Target, a cAMP-binding protein from Myxococcota: MEDLERALRTHPFLLDLHPDHLRFLISCAENVRFRRDEYLVREGQPEDKLYLLRQGTVSLESSGPGGDATVLETLGPGDVVGIARIAPAAAHLDCRAREGVLAFAFDNACLIQKMQEDPRLGYAVTRRLLERTYERLARARLQRLDVYR

Starting binder: MLSEEEEEKAFEEIKKEFQKARKDYDDDYNDGNGSFDSSKKFFKKFLIAAKLYARDNGDDDDFKFLFL

A model of the two together, with the target as the first chain:
């Protein structure tokens, strides 16, 4: 508990979260590990977890015609996977570990229940997810502008 | 494909939609009406705007990662 709480407190997604809210989230969280080429998320399957990446990198991939995967984005330590669960879209991409990955995994049903029971926690989490979604869009746009220049 | 000027204007609209979604979310919370369901509503509004931006740039598939 104390080791997990201390580790969670240092993740950028949870930075400055009220200690009481962090304590509520801990019961939904666990440490998980993925080996190279293991999938955190598979397209078409329910997203059951929100992942906060601690170590290693993952690829968000779209399967093309003929079975080749196209890497749309690469995420690393401090990034979040599973935003679609907060927005009601099903998983439309694969998320594959590019190397050994350590992450915090939050059970979505547990997390959603706690956010519904405590609107201040719900506000804190979902607002942070909205900010991260915008940051992904802005980063992708900048990369596109660099290619065209 | 949009010109440089057209793309810049389109992204400024996205920024405005993000700011509006954030403001509406903060207002809803401050009015005591905040909930997980209302949070999903503000997320959805922004994601719809982002999808339209991607379509207008001809790259719908490139922005699918926003949903994961």
């Amino acid at each position: 508990m104390e080791d997990l709480e201390r580790a969670l407190r240092t993740h950028p997604f949870l930075l400055d979260l009220h200690p009481d809210h962090l304590r509520f989230l801990i019961s939904c969280a666990e440490n998980v590990r993925f080996r190279r080429d293991e999938y955190l998320v598979r397209e078409g399957q329910p997203e059951d977890k929100l992942y906060l990446l601690r170590q290693g990198t993952v690829s968000l991939e779209s399967s093309g015609p003929g079975g080749d995967a196209t890497v749309l984005e690469t995420l690393g330590p401090g990034d979040v996977v599973g935003i679609a669960r907060i927005a009601p879209a099903a998983a439309h991409l694969d998320c594959r570990a590019r190397e050994g990955v350590l992450a915090f995994a939050f059970d979505n049903a547990c997390l959603i229940q706690k956010m519904q029971e405590d609107p201040r926690l719900g506000y804190a989490v979902t607002r942070r997810l909205l900010e991260r979604t915008y940051e992904r869009l802005a980063r992708a746009r900048l990369q596109r502008l660099d290619v065209y220049r | 494909m949009l010109s440089e000027e057209e793309e810049e204007k389109a992204f400024e609209e996205i920024k405005k939609e993000f700011q509006k979604a954030r403001k509406d979310y903060d207002d809803d919370y401050n009015d005591g009406n905040g909930s997980f369901d209302s949070s999903k509503k503000f997320f959805k509004k922004f994601l719809i705007a982002a999808k339209l931006y991607a379509r207008d740039n001809g790259d719908d598939d490139d922005f699918k990662f926003l949903f994961l």

The site runs along a target helix bearing Tyr123, Leu130, Tyr134, Leu137 and Arg144, and into a pocket lined by the target's Leu60, Val81 and Leu93. The binder has three helices. All structures and binding effects are computational predictions, not measurements. Each trial makes two replacements in the parent, the best binder so far.

What is the expected affinity change for E7A+D59E?

Prediction: A large decrease, with no reliable binding pose. Alanine cannot keep binder Glu7's salt bridge to target Arg141, a possible cause. Binder Asp59 has no steady contact to lose.

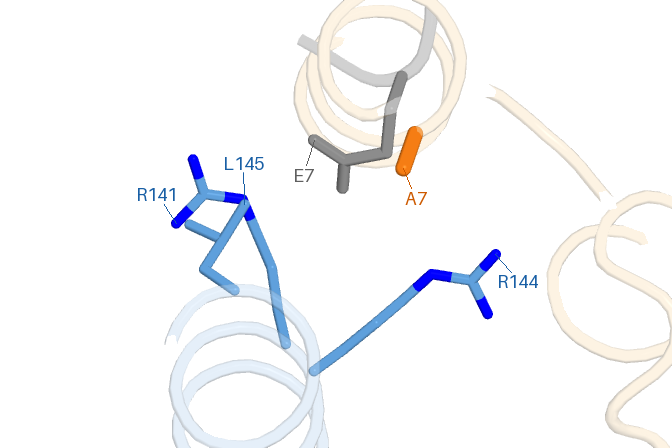
E7A near target Arg141 and Arg144, with the old side chain gray, the new one orange and target residues blue. These views use one predicted model apiece and draw its polar contacts as dashes; the text goes by what most predictions agree on, which may be fewer bonds.

What does F36V+L68A do to affinity?

Prediction: It lowers it. Binder Phe36 rests on target Ile86, Ile112, Met115, Gln116 and Thr126, whereas valine reaches only Met115. At the binder's tip, Ala68 loses target Val41, Glu47 and Val81. Both smaller side chains probably bury less surface.

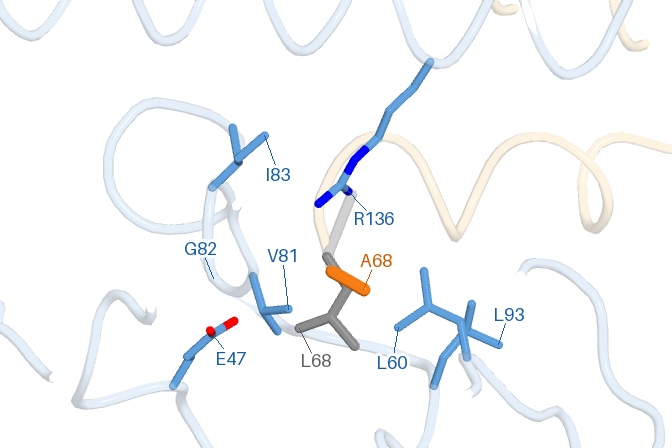
L68A among target Leu60, Val81 and Leu93.

Is there any binding benefit from E8Y+F18K?

Prediction: None. It is a large liability, and the pose becomes uncertain. Binder Glu8 only grazes target Arg141, but Phe18, also in the first helix, covers target Leu130, Glu131 and Tyr134. Charged lysine may suit that largely hydrophobic patch poorly.

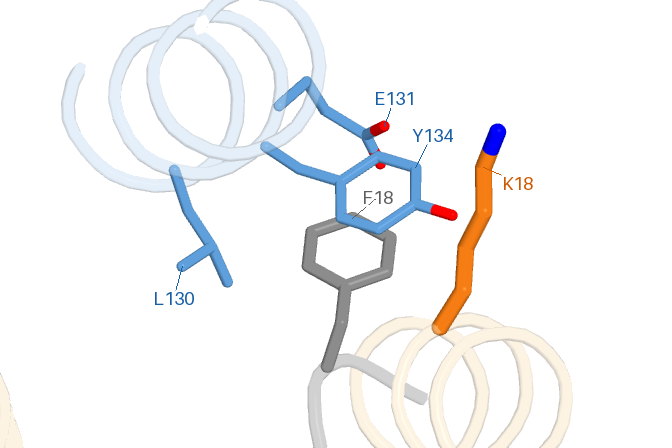
F18K near target Leu130, Glu131 and Tyr134, with the variant laid onto the parent's pose.

Compared with the parent, does Y25E+L68F bind better?

Prediction: No, binding declines sharply, and no dependable pose emerges. Binder Tyr25 lies against target Tyr123, Thr126 and Arg127, a surface glutamate would cover less well. Phenylalanine may also crowd binder Leu68's pocket.

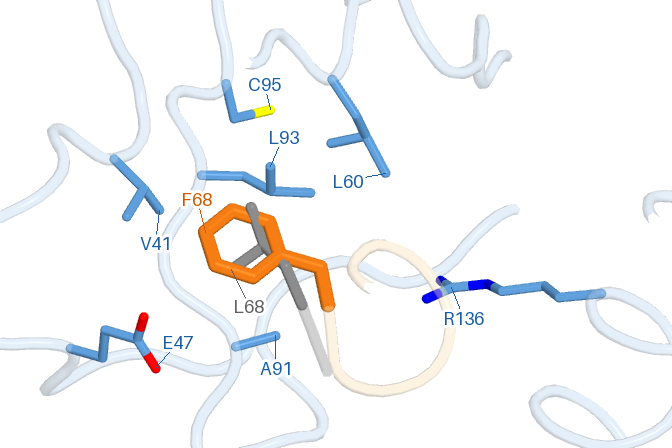
L68F among target Val41, Leu60 and Leu93.

Does K40R+D62L reduce binding?

Prediction: No, it increases it, and this variant becomes the parent. In the binder's third helix, Leu62 trades a salt bridge with target Arg144 for packing against that residue and Leu137. Binder Arg40 only brushes target Ile86, on which the lysine rested. Added hydrophobic contact at 62 is a plausible explanation, though neither replacement is tested alone.

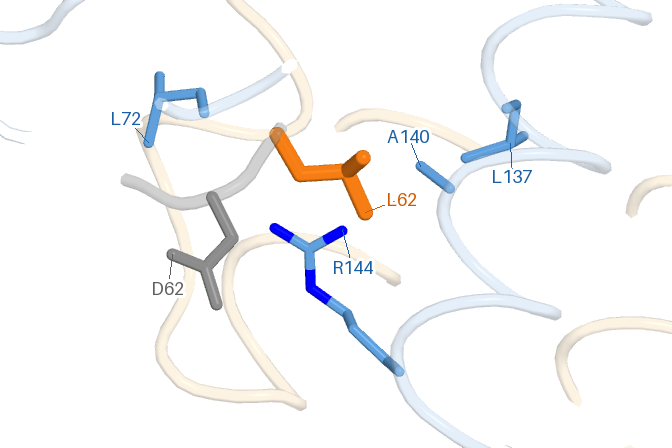
D62L near target Leu137 and Arg144.

How is affinity expected to change with E7T+F63R?

Prediction: It falls steeply, leaving no trustworthy pose. Threonine cannot form binder Glu7's salt bridge with target Arg141. Binder Phe63 hardly touches target Ala89, but arginine there could be unwelcome near an arginine-rich target helix.

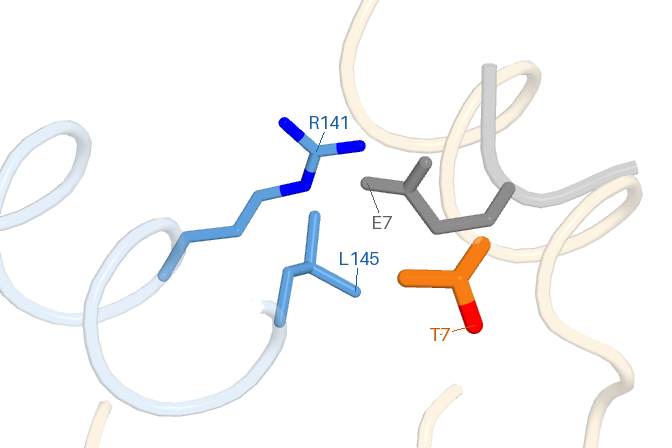
E7T near target Arg141 and Leu145.

What does K15N+D26R do to affinity?

Prediction: It leaves it about unchanged, so the parent stays. Binder Asn15 hydrogen-bonds to target Tyr134, where lysine packed. Binder Arg26 gives up aspartate's salt bridge to target Arg127 and hydrogen bond to Tyr123. Those links may be dispensable, or offset by new packing elsewhere.

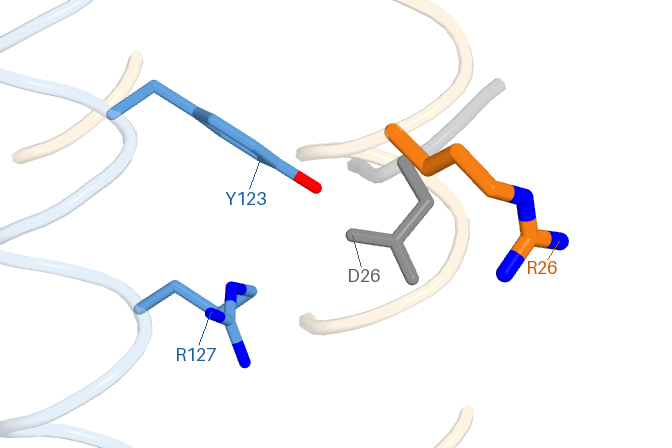
D26R near target Tyr123 and Arg127.

Does F43V+L68R bring any binding benefit?

Prediction: No, it is a major liability. In the binder's second helix, Val43 touches target Ala87 but loses phenylalanine's contact with Leu130. Binder Arg68 gains a salt bridge to target Glu47, yet lost packing or a charge in a hydrophobic pocket may outweigh it.

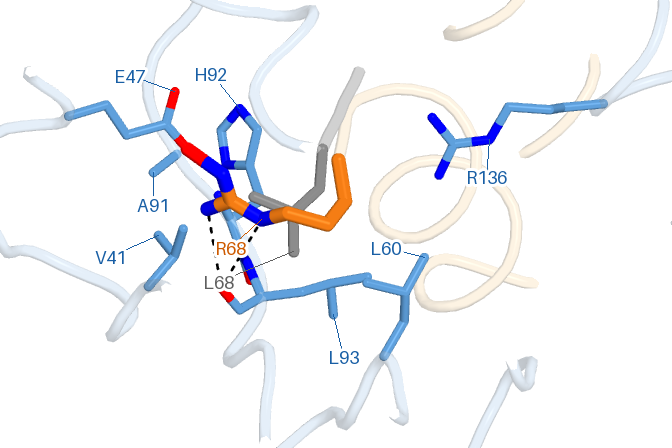
L68R among target Glu47, Leu60 and Leu93.

Does F46L+L66Q improve on the parent's binding?

Prediction: No, binding declines greatly. Binder Leu46 contacts target Leu130 in place of Thr133 and Tyr134. Binder Gln66 leaves target Thr133, Arg136 and Leu137 to hydrogen-bond with His92, while neighboring Phe65 loses target Leu60, Glu73 and its hydrogen bond to Arg136. Polar glutamine may unseat the third helix.

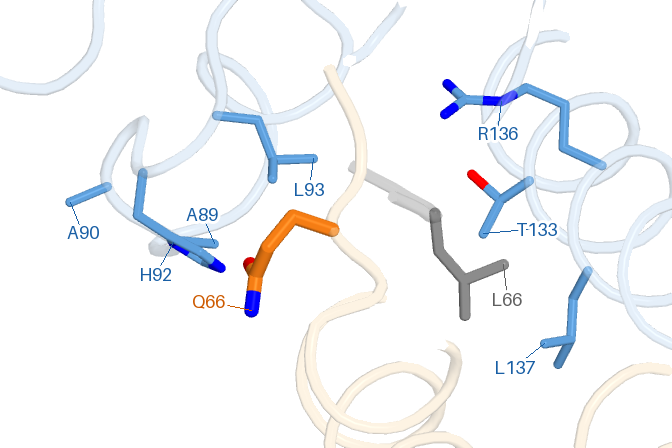
L66Q near target His92, Arg136 and Leu137.

Does E7D+F18I reduce binding?

Prediction: Yes, it does. Binder Asp7 preserves the salt bridge to target Arg141, but Ile18 keeps only target Tyr134, losing Leu130 and Glu131. This suggests that a branched side chain covers the patch less well than a flat ring.

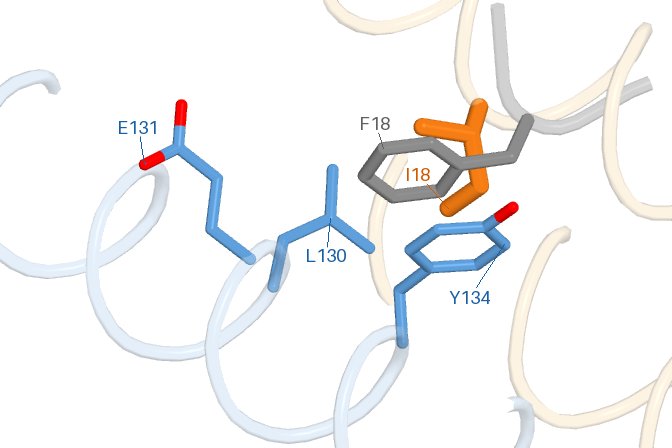
F18I near target Leu130, Glu131 and Tyr134.

What affinity change is expected for F18A+F67W?

Prediction: A large decrease, with the pose unresolved. Alanine removes binder Phe18's ring from target Leu130 and Tyr134. Tryptophan may be too bulky where binder Phe67 meets target Ala84 and Ala87.

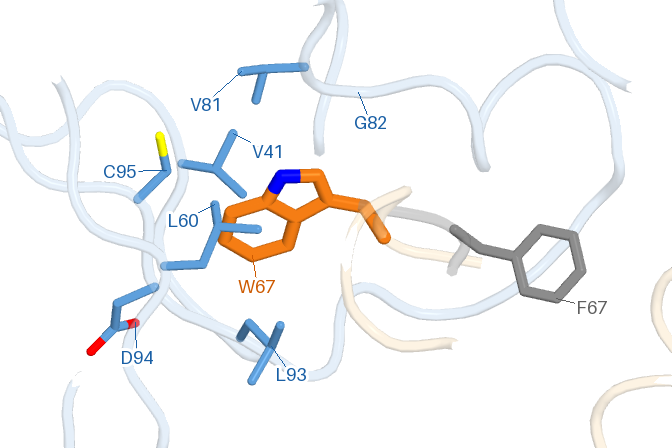
F67W near target Val81, Gly82 and Leu93.

What does R40V+K64E do to affinity?

Prediction: It leaves it much the same, and the parent is kept. Binder Val40 packs against target Ile86, which arginine only skims. Binder Glu64 retains target Leu93 and hydrogen-bonds to the backbone of Ala91 and His92. Binder Phe67 loses target Ala84, perhaps cancelling these gains.

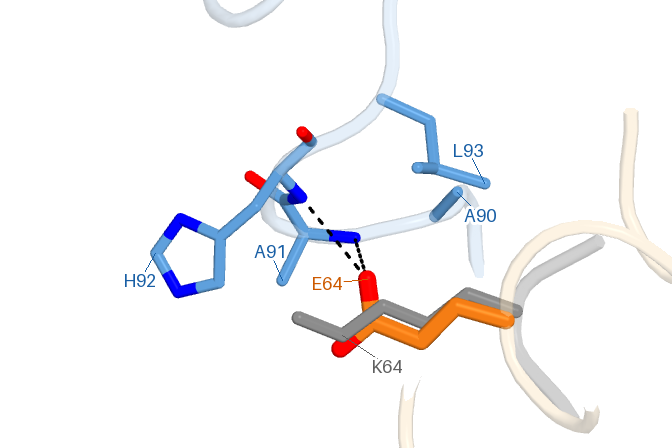
K64E near target Ala91, His92 and Leu93.

Is there a binding benefit from E7D+L68V?

Prediction: No benefit and no harm, so the parent stands. Binder Asp7 still pairs with target Arg141. Binder Val68 loses target Val41 but keeps Leu60 and Leu93, adding a backbone hydrogen bond to Gly82. Aspartate's apparent harmlessness here points to F18I as the likelier cause of the E7D+F18I decline.

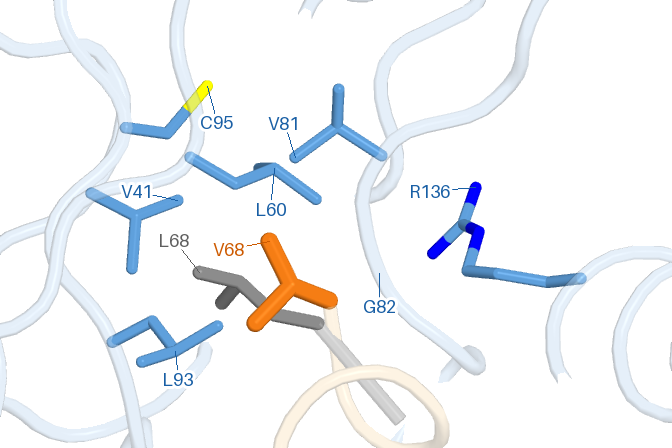
L68V among target Leu60, Gly82 and Leu93.

Against the parent, is binding improved by F36M+Y53F?

Prediction: No, it declines sharply, without a credible pose. Flexible methionine replaces binder Phe36's ring on target Ile86 and Met115, and binder Tyr53, against target Leu137, loses its hydroxyl. These contacts do not explain so large a drop.

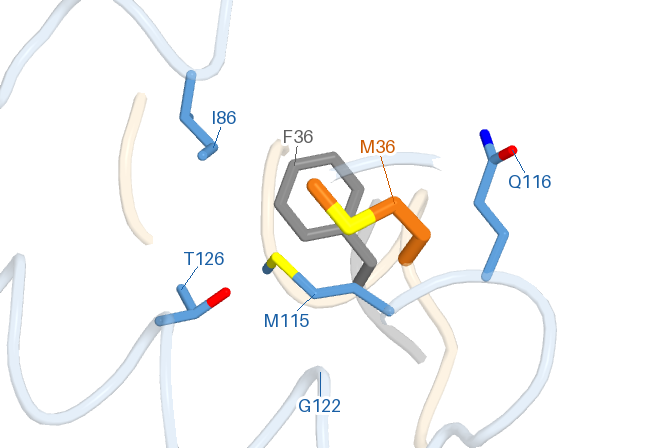
F36M near target Ile86 and Met115.

Does N57V+F67L reduce binding?

Prediction: No, it increases it, making this the new parent. Binder Val57, in the second helix, packs on target Arg144, where asparagine had no steady contact. Binder Leu67 keeps target Ala84, exchanges Ala87 for Ala89 and Ala91, and adds a backbone hydrogen bond to Ile83. Leucine may fit this alanine-rich stretch more snugly, but either replacement could contribute.

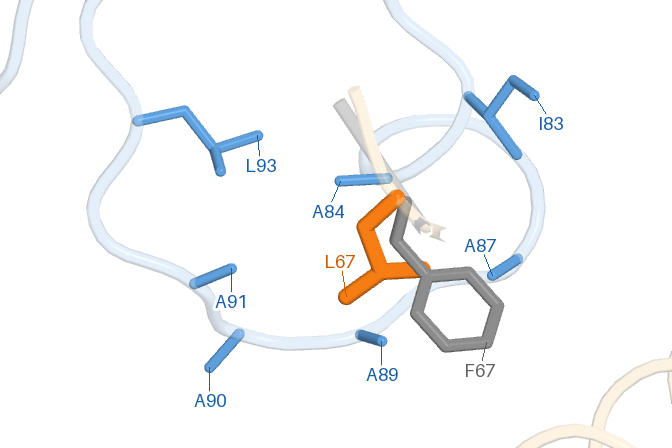
F67L near target Ile83, Ala84, Ala89 and Ala91.

What is the expected affinity change for F18Y+K64Y?

Prediction: A decrease. Binder Tyr18 keeps all of phenylalanine's partners, and Tyr64 adds target His92 to Leu93. However, binder Leu66 and Leu67 lose hydrogen bonds to target Arg136 and Ile83, respectively. A shifted third helix or a poorly accommodated hydroxyl at 18 could be responsible.

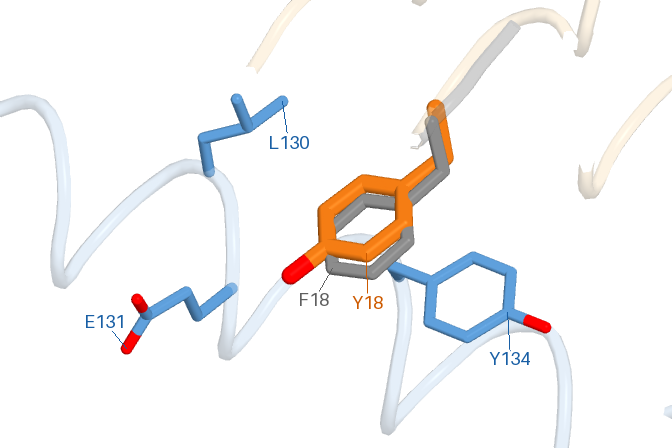
F18Y near target Leu130, Glu131 and Tyr134.

The best design carries K40R+N57V+D62L+F67L. It has a confidently modelled interface and is predicted to bind far better than the start.

Final binder: MLSEEEEEKAFEEIKKEFQKARKDYDDDYNDGNGSFDSSRKFFKKFLIAAKLYARDVGDDDLFKFLLL

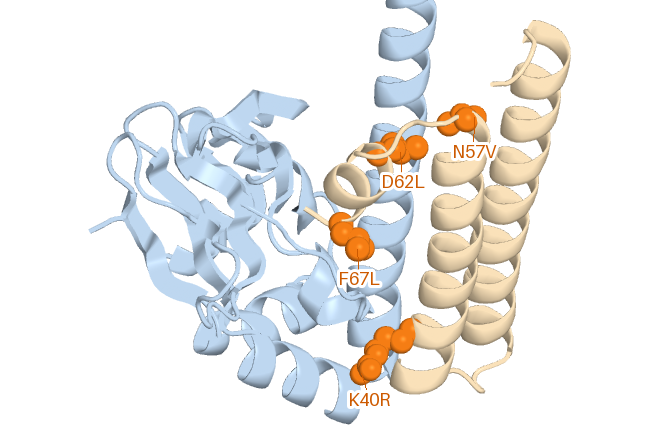
The final complex, with the target pale blue, the binder pale orange and side chains that differ from the start as orange spheres.

The predictions favor a broad hydrophobic face on the binder, though paired replacements leave individual contributions uncertain. Binder Phe18, Tyr25, Phe43 and Phe46 surround target Leu130, while Phe36 covers target Met115. Aliphatic side chains suit binder positions 57, 62 and 66, along target Arg136, Leu137 and Arg144. Binder Phe65, Leu67 and a leucine or valine at 68 hold the pocket region through packing and backbone hydrogen bonds. An acid at binder position 7 complements target Arg141, whereas 15, 26 and 40 appear more forgiving.

The predictions argue against replacing those aromatic rings, removing the acid at 7, making 66 polar, enlarging 67, or putting a tiny, aromatic or charged side chain at 68.